A methionine near the end of a helix marks this site on the nascent polypeptide-associated complex protein of Thermoproteota, where helix, strands and loops form a largely hydrophobic surface. All structures and outcomes here are computed predictions, untested by experiment.

Target sequence: MRFAVSPRELSKILRRMGVSVEANEVKASRVVIETEDGKRMVMEPEHVMILKIQGQYYMVEIIAPSIEEEKIEEVGEAEKPSLEIREEDVRLVAEQAGVSLEEARKALEETGGDIAAAILKLMERKG

Starting minibinder, 64 residues: PTRAETVRWLELIQELAGRLTLAVMQAGGDEDDDRAIERTTEDFFREFEEDGTARLFEAQARAQ

Predicted structure:
């Protein structure tokens, strides 16, 4: 099932307008647009194509089933890893300790982001 | 090309790409996609040749 014309087909059609176009499809898992008013528009695209037009301009076509809007946290919290909790660390703890992501996150919060301590704490509770 | 001509080309490219995208999304796949692409392309360039530049330019200018 297709959502758009292939890069090759589009380039061929656009050349009929007398415009030099290089089209490339990009396999992207995530696209984030950060606005000047402090919002993040996050999407998981089904189709991304980048058009380089006459060697000077870029147009990007993104097709996604939804766009999620997030507010960038205020400076004091967003500027540093004030939570000291990364999602990848949460997943690691959960996998290693055999617990839910929520339990892993709670353990990391209790240990100040110390992965090894969180795992040991969770394993002791299971015992 | 002048800046005005460049803007006009970019506007036309955006219009055509959008039409093609919608045509493919609405088609039933495979051969239906090819027919939709061909029809959309022919319609666009017919409009472009007859009064396309003035008409497309006027439509986009009003959106500003």
């Amino acid at each position: 099932m297709r959502f758009a014309v292939s890069p090759r087909e589009l380039s061929k059609i656009l050349r009929r307008m007398g415009v030099s176009v290089e089209a490339n499809e990009v396999k992207a898992s995530r696209v984030v647009i950060e606005t000047e008013d402090g919002k993040r528009m996050v999407m998981e695209p089904e189709h991304v194509m980048i058009l380089k037009i006459q060697g000077q301009y870029y147009m990007v076509e993104i097709i996604a089933p939804s766009i999620e809007e997030e507010k960038i946290e205020e400076v004091g919290e967003a500027e540093k890893p004030s939570l000291e909790i990364r999602e990848e660390d949460v997943r690691l703890v959960a996998e290693q300790a055999g617990v839910s992501l929520e339990e892993a996150r709670k353990a990391l919060e209790e240990t100040g982001g110390d992965i090894a301590a969180a795992i040991l704490k969770l394993m002791e509770r299971k015992g | 090309p002048t800046r005005a001509e460049t803007v006009r080309w970019l506007e036309l490219i955006q219009e055509l790409a959008g039409r093609l995208t919608l045509a493919v999304m609405q088609a039933g796949g495979d051969e239906d996609d090819d027919r939709a692409i061909e029809r959309t392309t022919e319609d666009f360039f017919r409009e472009f040749e007859e009064d396309g530049t003035a008409r497309l330019f006027e439509a986009q200018a009003r959106a500003q």

The binder's first helix lies along the target's helix and strands, and its second helix adds contacts alongside. Each design is made from, and compared with, the best design so far.

What happens with valine in place of the binder's Ala17 and alanine in place of Asp33?

Result: Predicted affinity is higher, and both mutations are kept. Ala17 only grazes target Glu61, whereas valine rests against target Leu10. Position 33 stays marginally in touch with target Arg2. The added hydrophobic contact is the likelier cause, though neither mutation is tested alone.

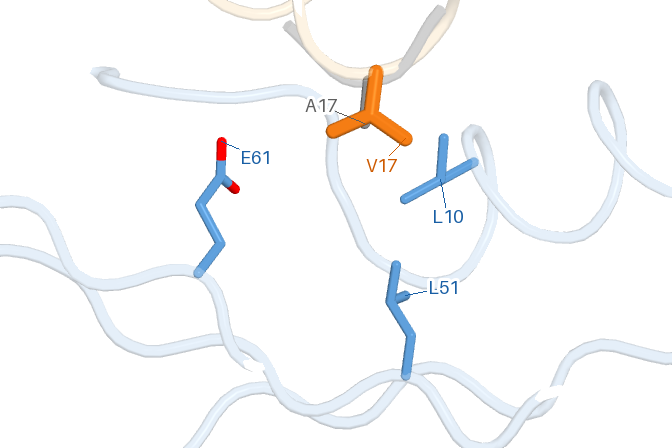
Valine (orange) in place of Ala17 (gray), with target Leu10, Leu51 and Glu61 in blue. Only one of the repeated predictions is pictured each time, with dashes for its possible hydrogen bonds; some don't hold up in repeat predictions, and the text doesn't count them.

What about tyrosine in place of Leu16 and tryptophan in place of Met25?

Result: Predicted affinity is far lower, and the pair is dropped. Leu16 lies against target Ile13, and Met25 brushes target Phe3. The mutant cannot be placed reliably, so crowding by the larger rings is only a guess.

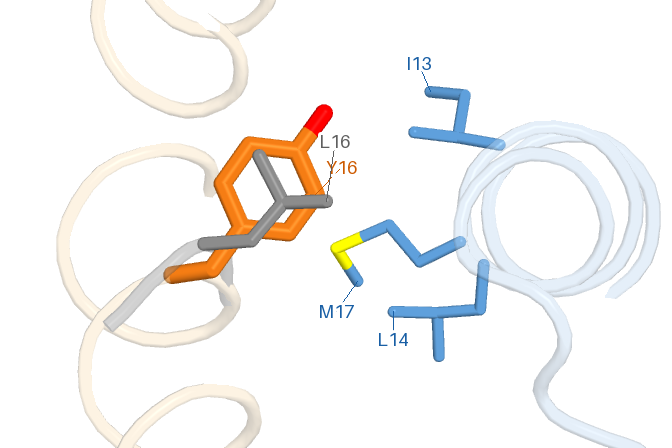
Tyrosine in place of Leu16, with target Ile13, Leu14 and Met17.

How does alanine in place of Gln14 fare?

Result: This design has higher predicted affinity and becomes the best so far. Both side chains only skim target Met59, so contacts do not explain the gain. Alanine's strong preference for helices may contribute.

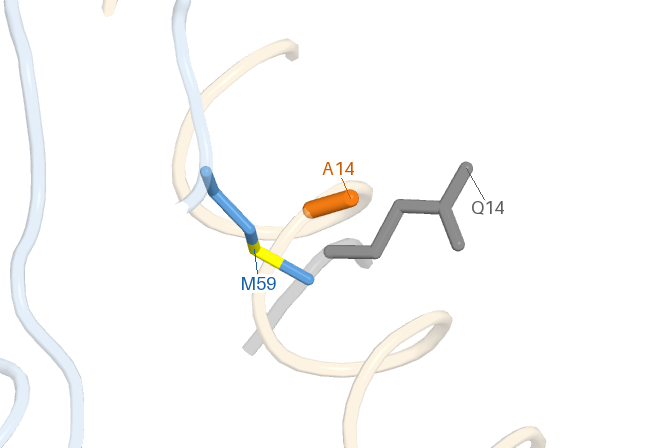
Alanine in place of Gln14, with target Met59.

What does alanine in place of Val24 do?

Result: Predicted affinity is lower, so valine stays. Valine reaches Arg2, Phe3 and Ala4 in the target's N-terminal loop, while alanine keeps only Ala4. The smaller side chain probably covers too little of the loop in this design.

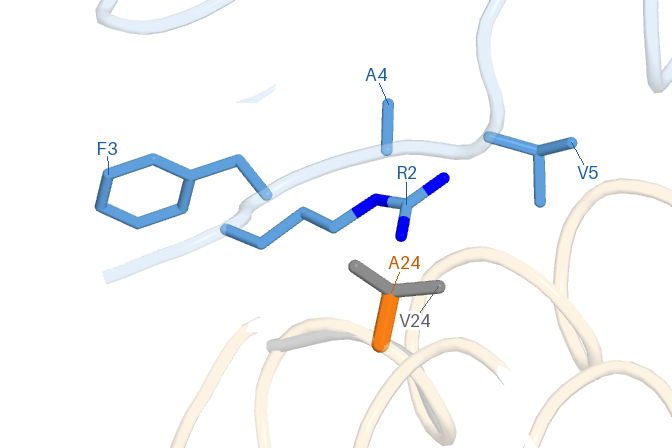
Alanine in place of Val24, with target Arg2, Phe3, Ala4 and Val5.

What follows from tyrosine in place of Leu20 and methionine in place of Gly28?

Result: The pair gives lower predicted affinity and is set aside. Leu20 contacts target Val5 and Ile13, and tyrosine adds target Leu10. Loop position 28 makes no lasting target contact either way. Among other shifts, binder Ile13 trades target Val19 for Met59, suggesting that the fit changes without improving.

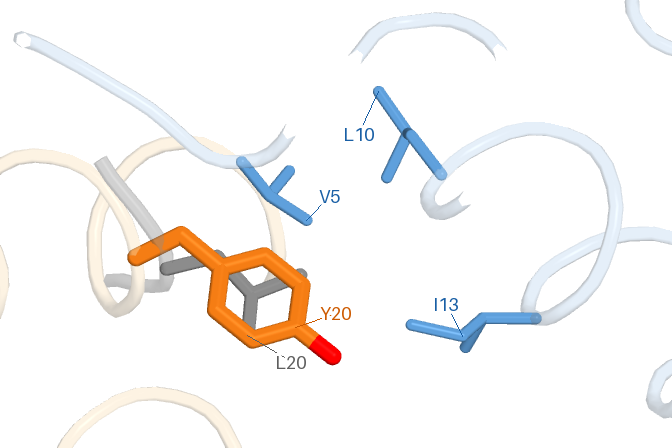
Tyrosine in place of Leu20, with target Val5, Leu10 and Ile13.

How does the binder respond to phenylalanine in place of its Leu10 and tyrosine in place of Ile37?

Result: Predicted affinity is far lower, and neither is kept. Binder Leu10 nestles among target Ile53, Tyr57 and Met59, while Ile37 meets target Val5. No dependable arrangement emerges for the mutant. One or both sites may lack room for a ring.

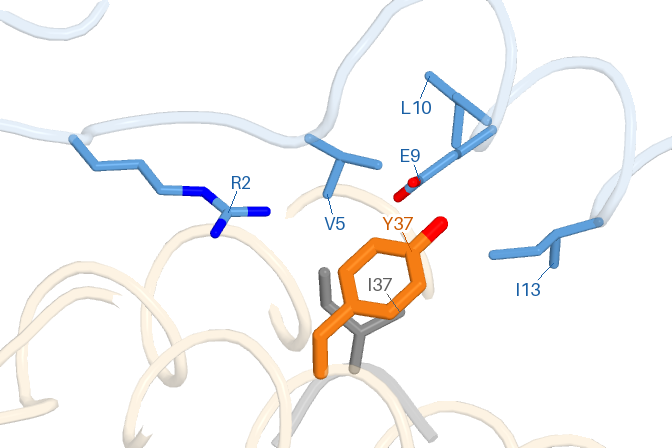
Tyrosine in place of Ile37, with target Arg2, Val5, Glu9, Leu10 and Ile13.

What about isoleucine in place of Val7 and glutamate in place of Phe45?

Result: Predicted affinity is about the same, so the best design so far stands. Neither residue at position 7 engages the target. Phe45 leans on target Arg16 and Met17; glutamate keeps the Met17 contact and forms a salt bridge with Arg16. The charge pairing may just offset the lost ring.

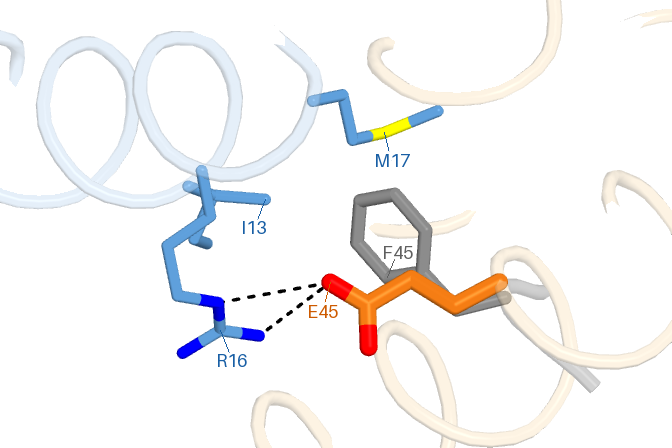
Glutamate in place of Phe45, with target Ile13, Arg16 and Met17.

What happens with glutamine in place of Gly18, glutamate in place of Phe45 and serine in place of Thr53?

Result: Together they give higher predicted affinity, and all three carry forward. Glu45 again pairs with target Arg16 and touches Met17. Gly18 grazes target Glu61, but neither Gln18 nor either residue at 53 holds a target contact. Elsewhere, binder Trp9 gains target Tyr57, and binder Leu16 and Phe48 gain target Met17. Replacing glycine may steady the first helix, but no mutation can be singled out.

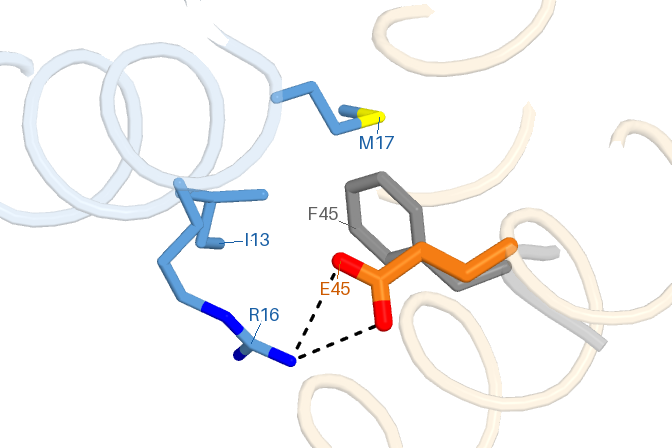
Glutamate in place of Phe45, with target Ile13, Arg16 and Met17.

What is the effect of isoleucine in place of Phe48?

Result: Predicted affinity is higher, making this the best design so far. Phenylalanine sits against target Met17, which isoleucine hardly reaches, and binder Leu16 also eases away from that methionine. These reduced contacts leave the improvement unexplained.

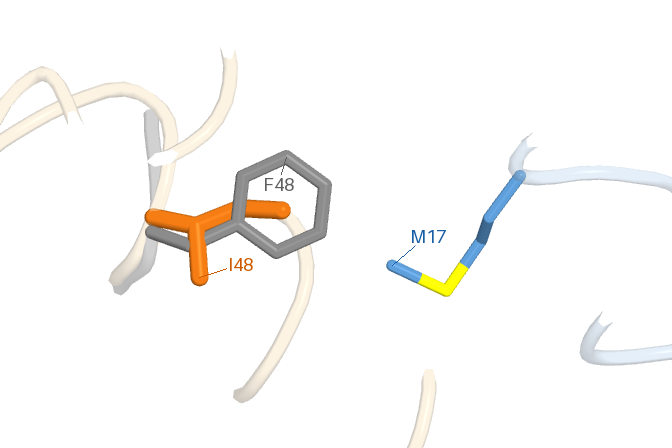
Isoleucine in place of Phe48, with target Met17.

How do tyrosine in place of Thr21 and asparagine in place of Val24 fare?

Result: The design is rejected for lower predicted affinity. Thr21 hydrogen-bonds to target Glu61; tyrosine bonds to target His47 instead and spreads over Ala4, Val5, Glu61 and Ile63. Val24 covers target Arg2, Ala4 and Val5, whereas asparagine hydrogen-bonds to the first two and loses Val5. The new bonds may not repay the cost of stripping water from polar groups.

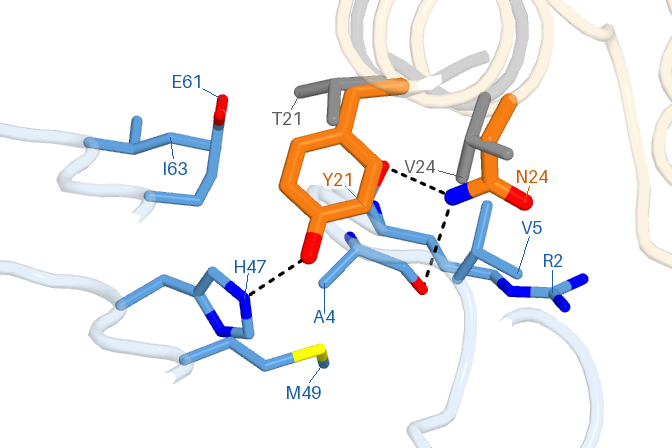
Tyrosine in place of Thr21 and asparagine in place of Val24, with target Arg2, Ala4, Val5, His47, Met49, Glu61 and Ile63.

What comes of valine in place of both Trp9 and Phe57?

Result: Predicted affinity is lower, and both aromatics stay. Trp9 spans target Val19, Ile53, Gln54 and Tyr57, none of which valine holds. Phe57 covers target Met17 and Val19, which valine only brushes. Lost hydrophobic burial is the likely cause, with each position's share unknown.

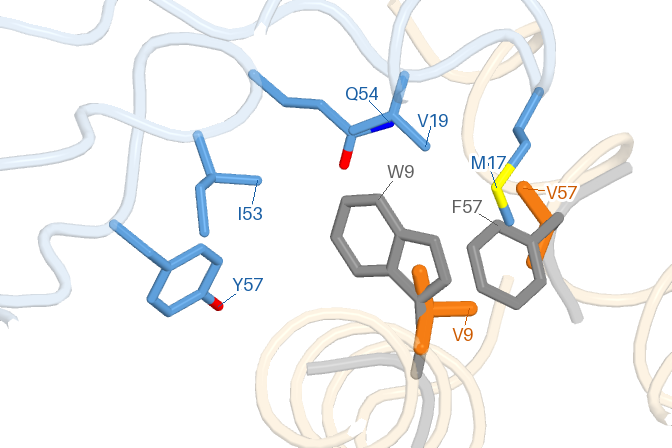
Valine in place of Trp9 and Phe57, with target Met17, Val19, Ile53, Gln54 and Tyr57.

What about isoleucine in place of Val7 with alanine in place of Val24?

Result: Predicted affinity hardly moves, and neither is adopted. Position 7 remains off the interface. Alanine keeps target Ala4 but gives up Arg2 and Val5, with no evident penalty.

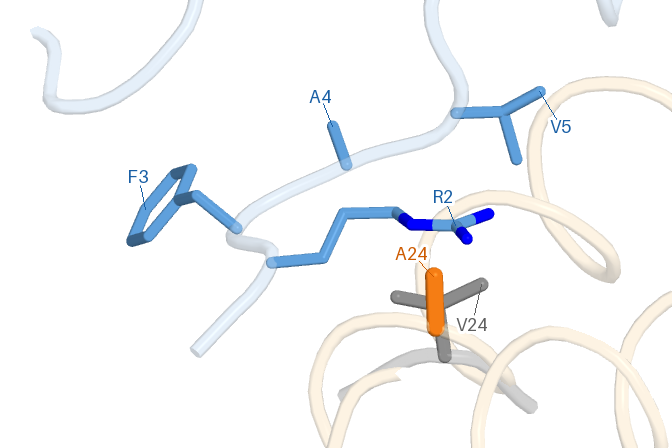
Alanine in place of Val24, with target Arg2, Phe3, Ala4 and Val5.

And alanine in place of Val24 on its own?

Result: Predicted affinity is again about level, and valine remains. Alanine touches target Arg2 and Ala4 but loses Val5, while binder Ala33 settles against Arg2. The same mutation was costly earlier, so its effect appears to depend on the rest of the binder.

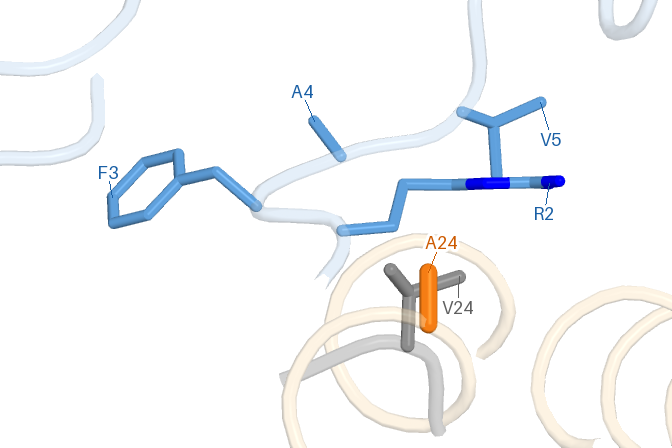
Alanine in place of Val24, with target Arg2, Phe3, Ala4 and Val5.

What does phenylalanine in place of Leu16 do?

Result: There is little change in predicted affinity, so leucine stays. The ring presses on target Ile13, Leu14 and Met17, which leucine only skims, and binder Val17 gains target Leu51. However, binder Ile13 loses target Leu14 and binder Leu20 loses target Val5, so gains and losses may cancel.

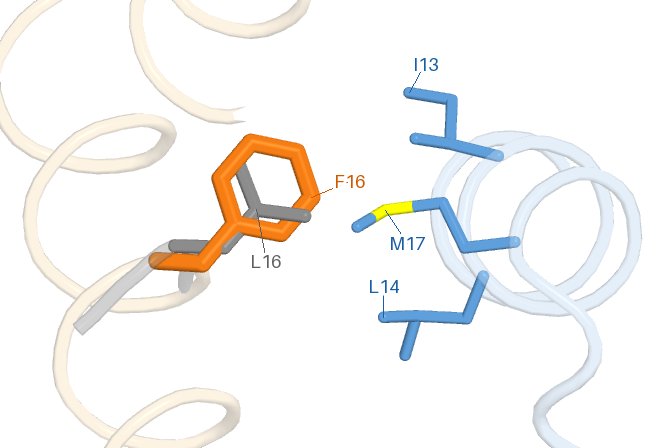
Phenylalanine in place of Leu16, with target Ile13, Leu14 and Met17.

What happens with glycine in place of Ala14 and tyrosine in place of both Val24 and Asp34?

Result: Predicted affinity is similar, and none is kept. Glycine loosens the contact with target Met59, while Tyr24 adds target Phe3 to valine's partners. Tyr34 holds no target contact, losing both aspartate's salt bridge to target Arg2 and its likely repulsion from Glu9. Opposing effects could be hidden here.

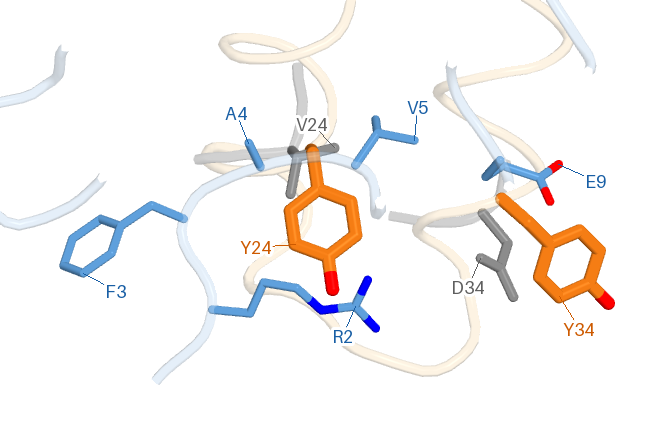
Tyrosine in place of Val24 and Asp34, with target Arg2, Phe3, Ala4, Val5 and Glu9.

How does isoleucine in place of Val17 fare?

Result: Predicted affinity is essentially unchanged, and valine is retained. Isoleucine keeps target Leu10 and also reaches Leu51. The site seems to accept an extra carbon without rewarding it.

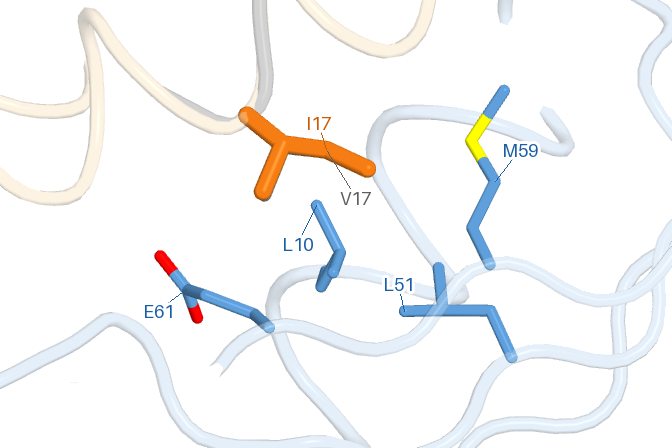
Isoleucine in place of Val17, with target Leu10, Leu51, Met59 and Glu61.

What follows from tryptophan in place of the binder's Ile13 and leucine in place of Val24?

Result: Predicted affinity is far lower, and the pair is discarded. Binder Ile13 sits among target Leu14, Val19, Ile53 and Met59, and Val24 against target Arg2, Ala4 and Val5. The mutant has no trustworthy placement. Since position 24 accommodates tyrosine in another design, tryptophan overfilling the central pocket is the likelier, unproven, cause.

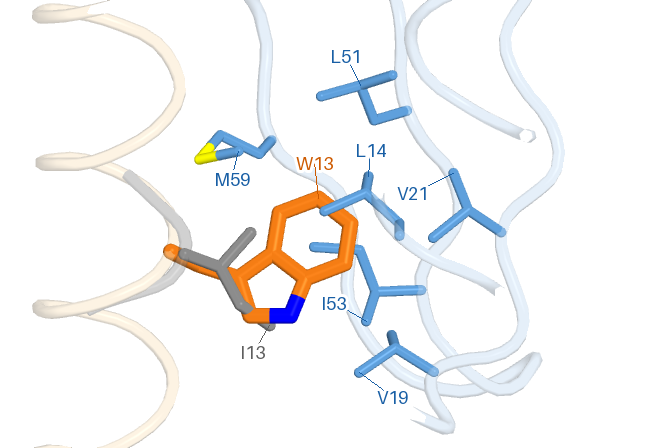
Tryptophan in place of binder Ile13, with target Leu14, Val19, Val21, Leu51, Ile53 and Met59.

The best design overall carries Ala14, Val17, Gln18, Ala33, Glu45, Ile48 and Ser53, and its predicted affinity is far higher than that of the start.

Final sequence: PTRAETVRWLELIAELVQRLTLAVMQAGGDEDADRAIERTTEDFEREIEEDGSARLFEAQARAQ

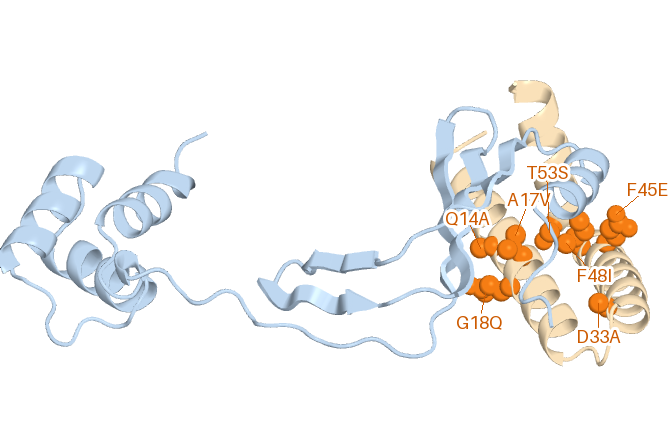
The final complex, with the target pale blue, the binder pale orange and side chains that differ from the start as orange spheres.

For this target, the predictions favor a helix with a closely fitted hydrophobic face. Medium aliphatic side chains at binder positions 10, 13, 17 and 20, supported by Ile37, cover the target's helix, strands and Val5. Large aromatics suit binder positions 9 and 57, around target Val19. Alanine is preferred to glutamine at 14, and isoleucine to phenylalanine at 48. The favored design also pairs binder Thr21 with target Glu61 and binder Glu45 with target Arg16, though neither pairing is shown to help by itself.

Valine is a sound choice at binder position 24, where alanine is tolerated only in some designs, and position 16 takes leucine or phenylalanine. The predictions disfavor shrinking positions 9 and 57 together, combining Tyr16 with Trp25, and the designs with rings at 10, 13, 20, 21 or 37, although each ring comes with a second mutation. Extra contacts alone are a poor guide to higher predicted affinity.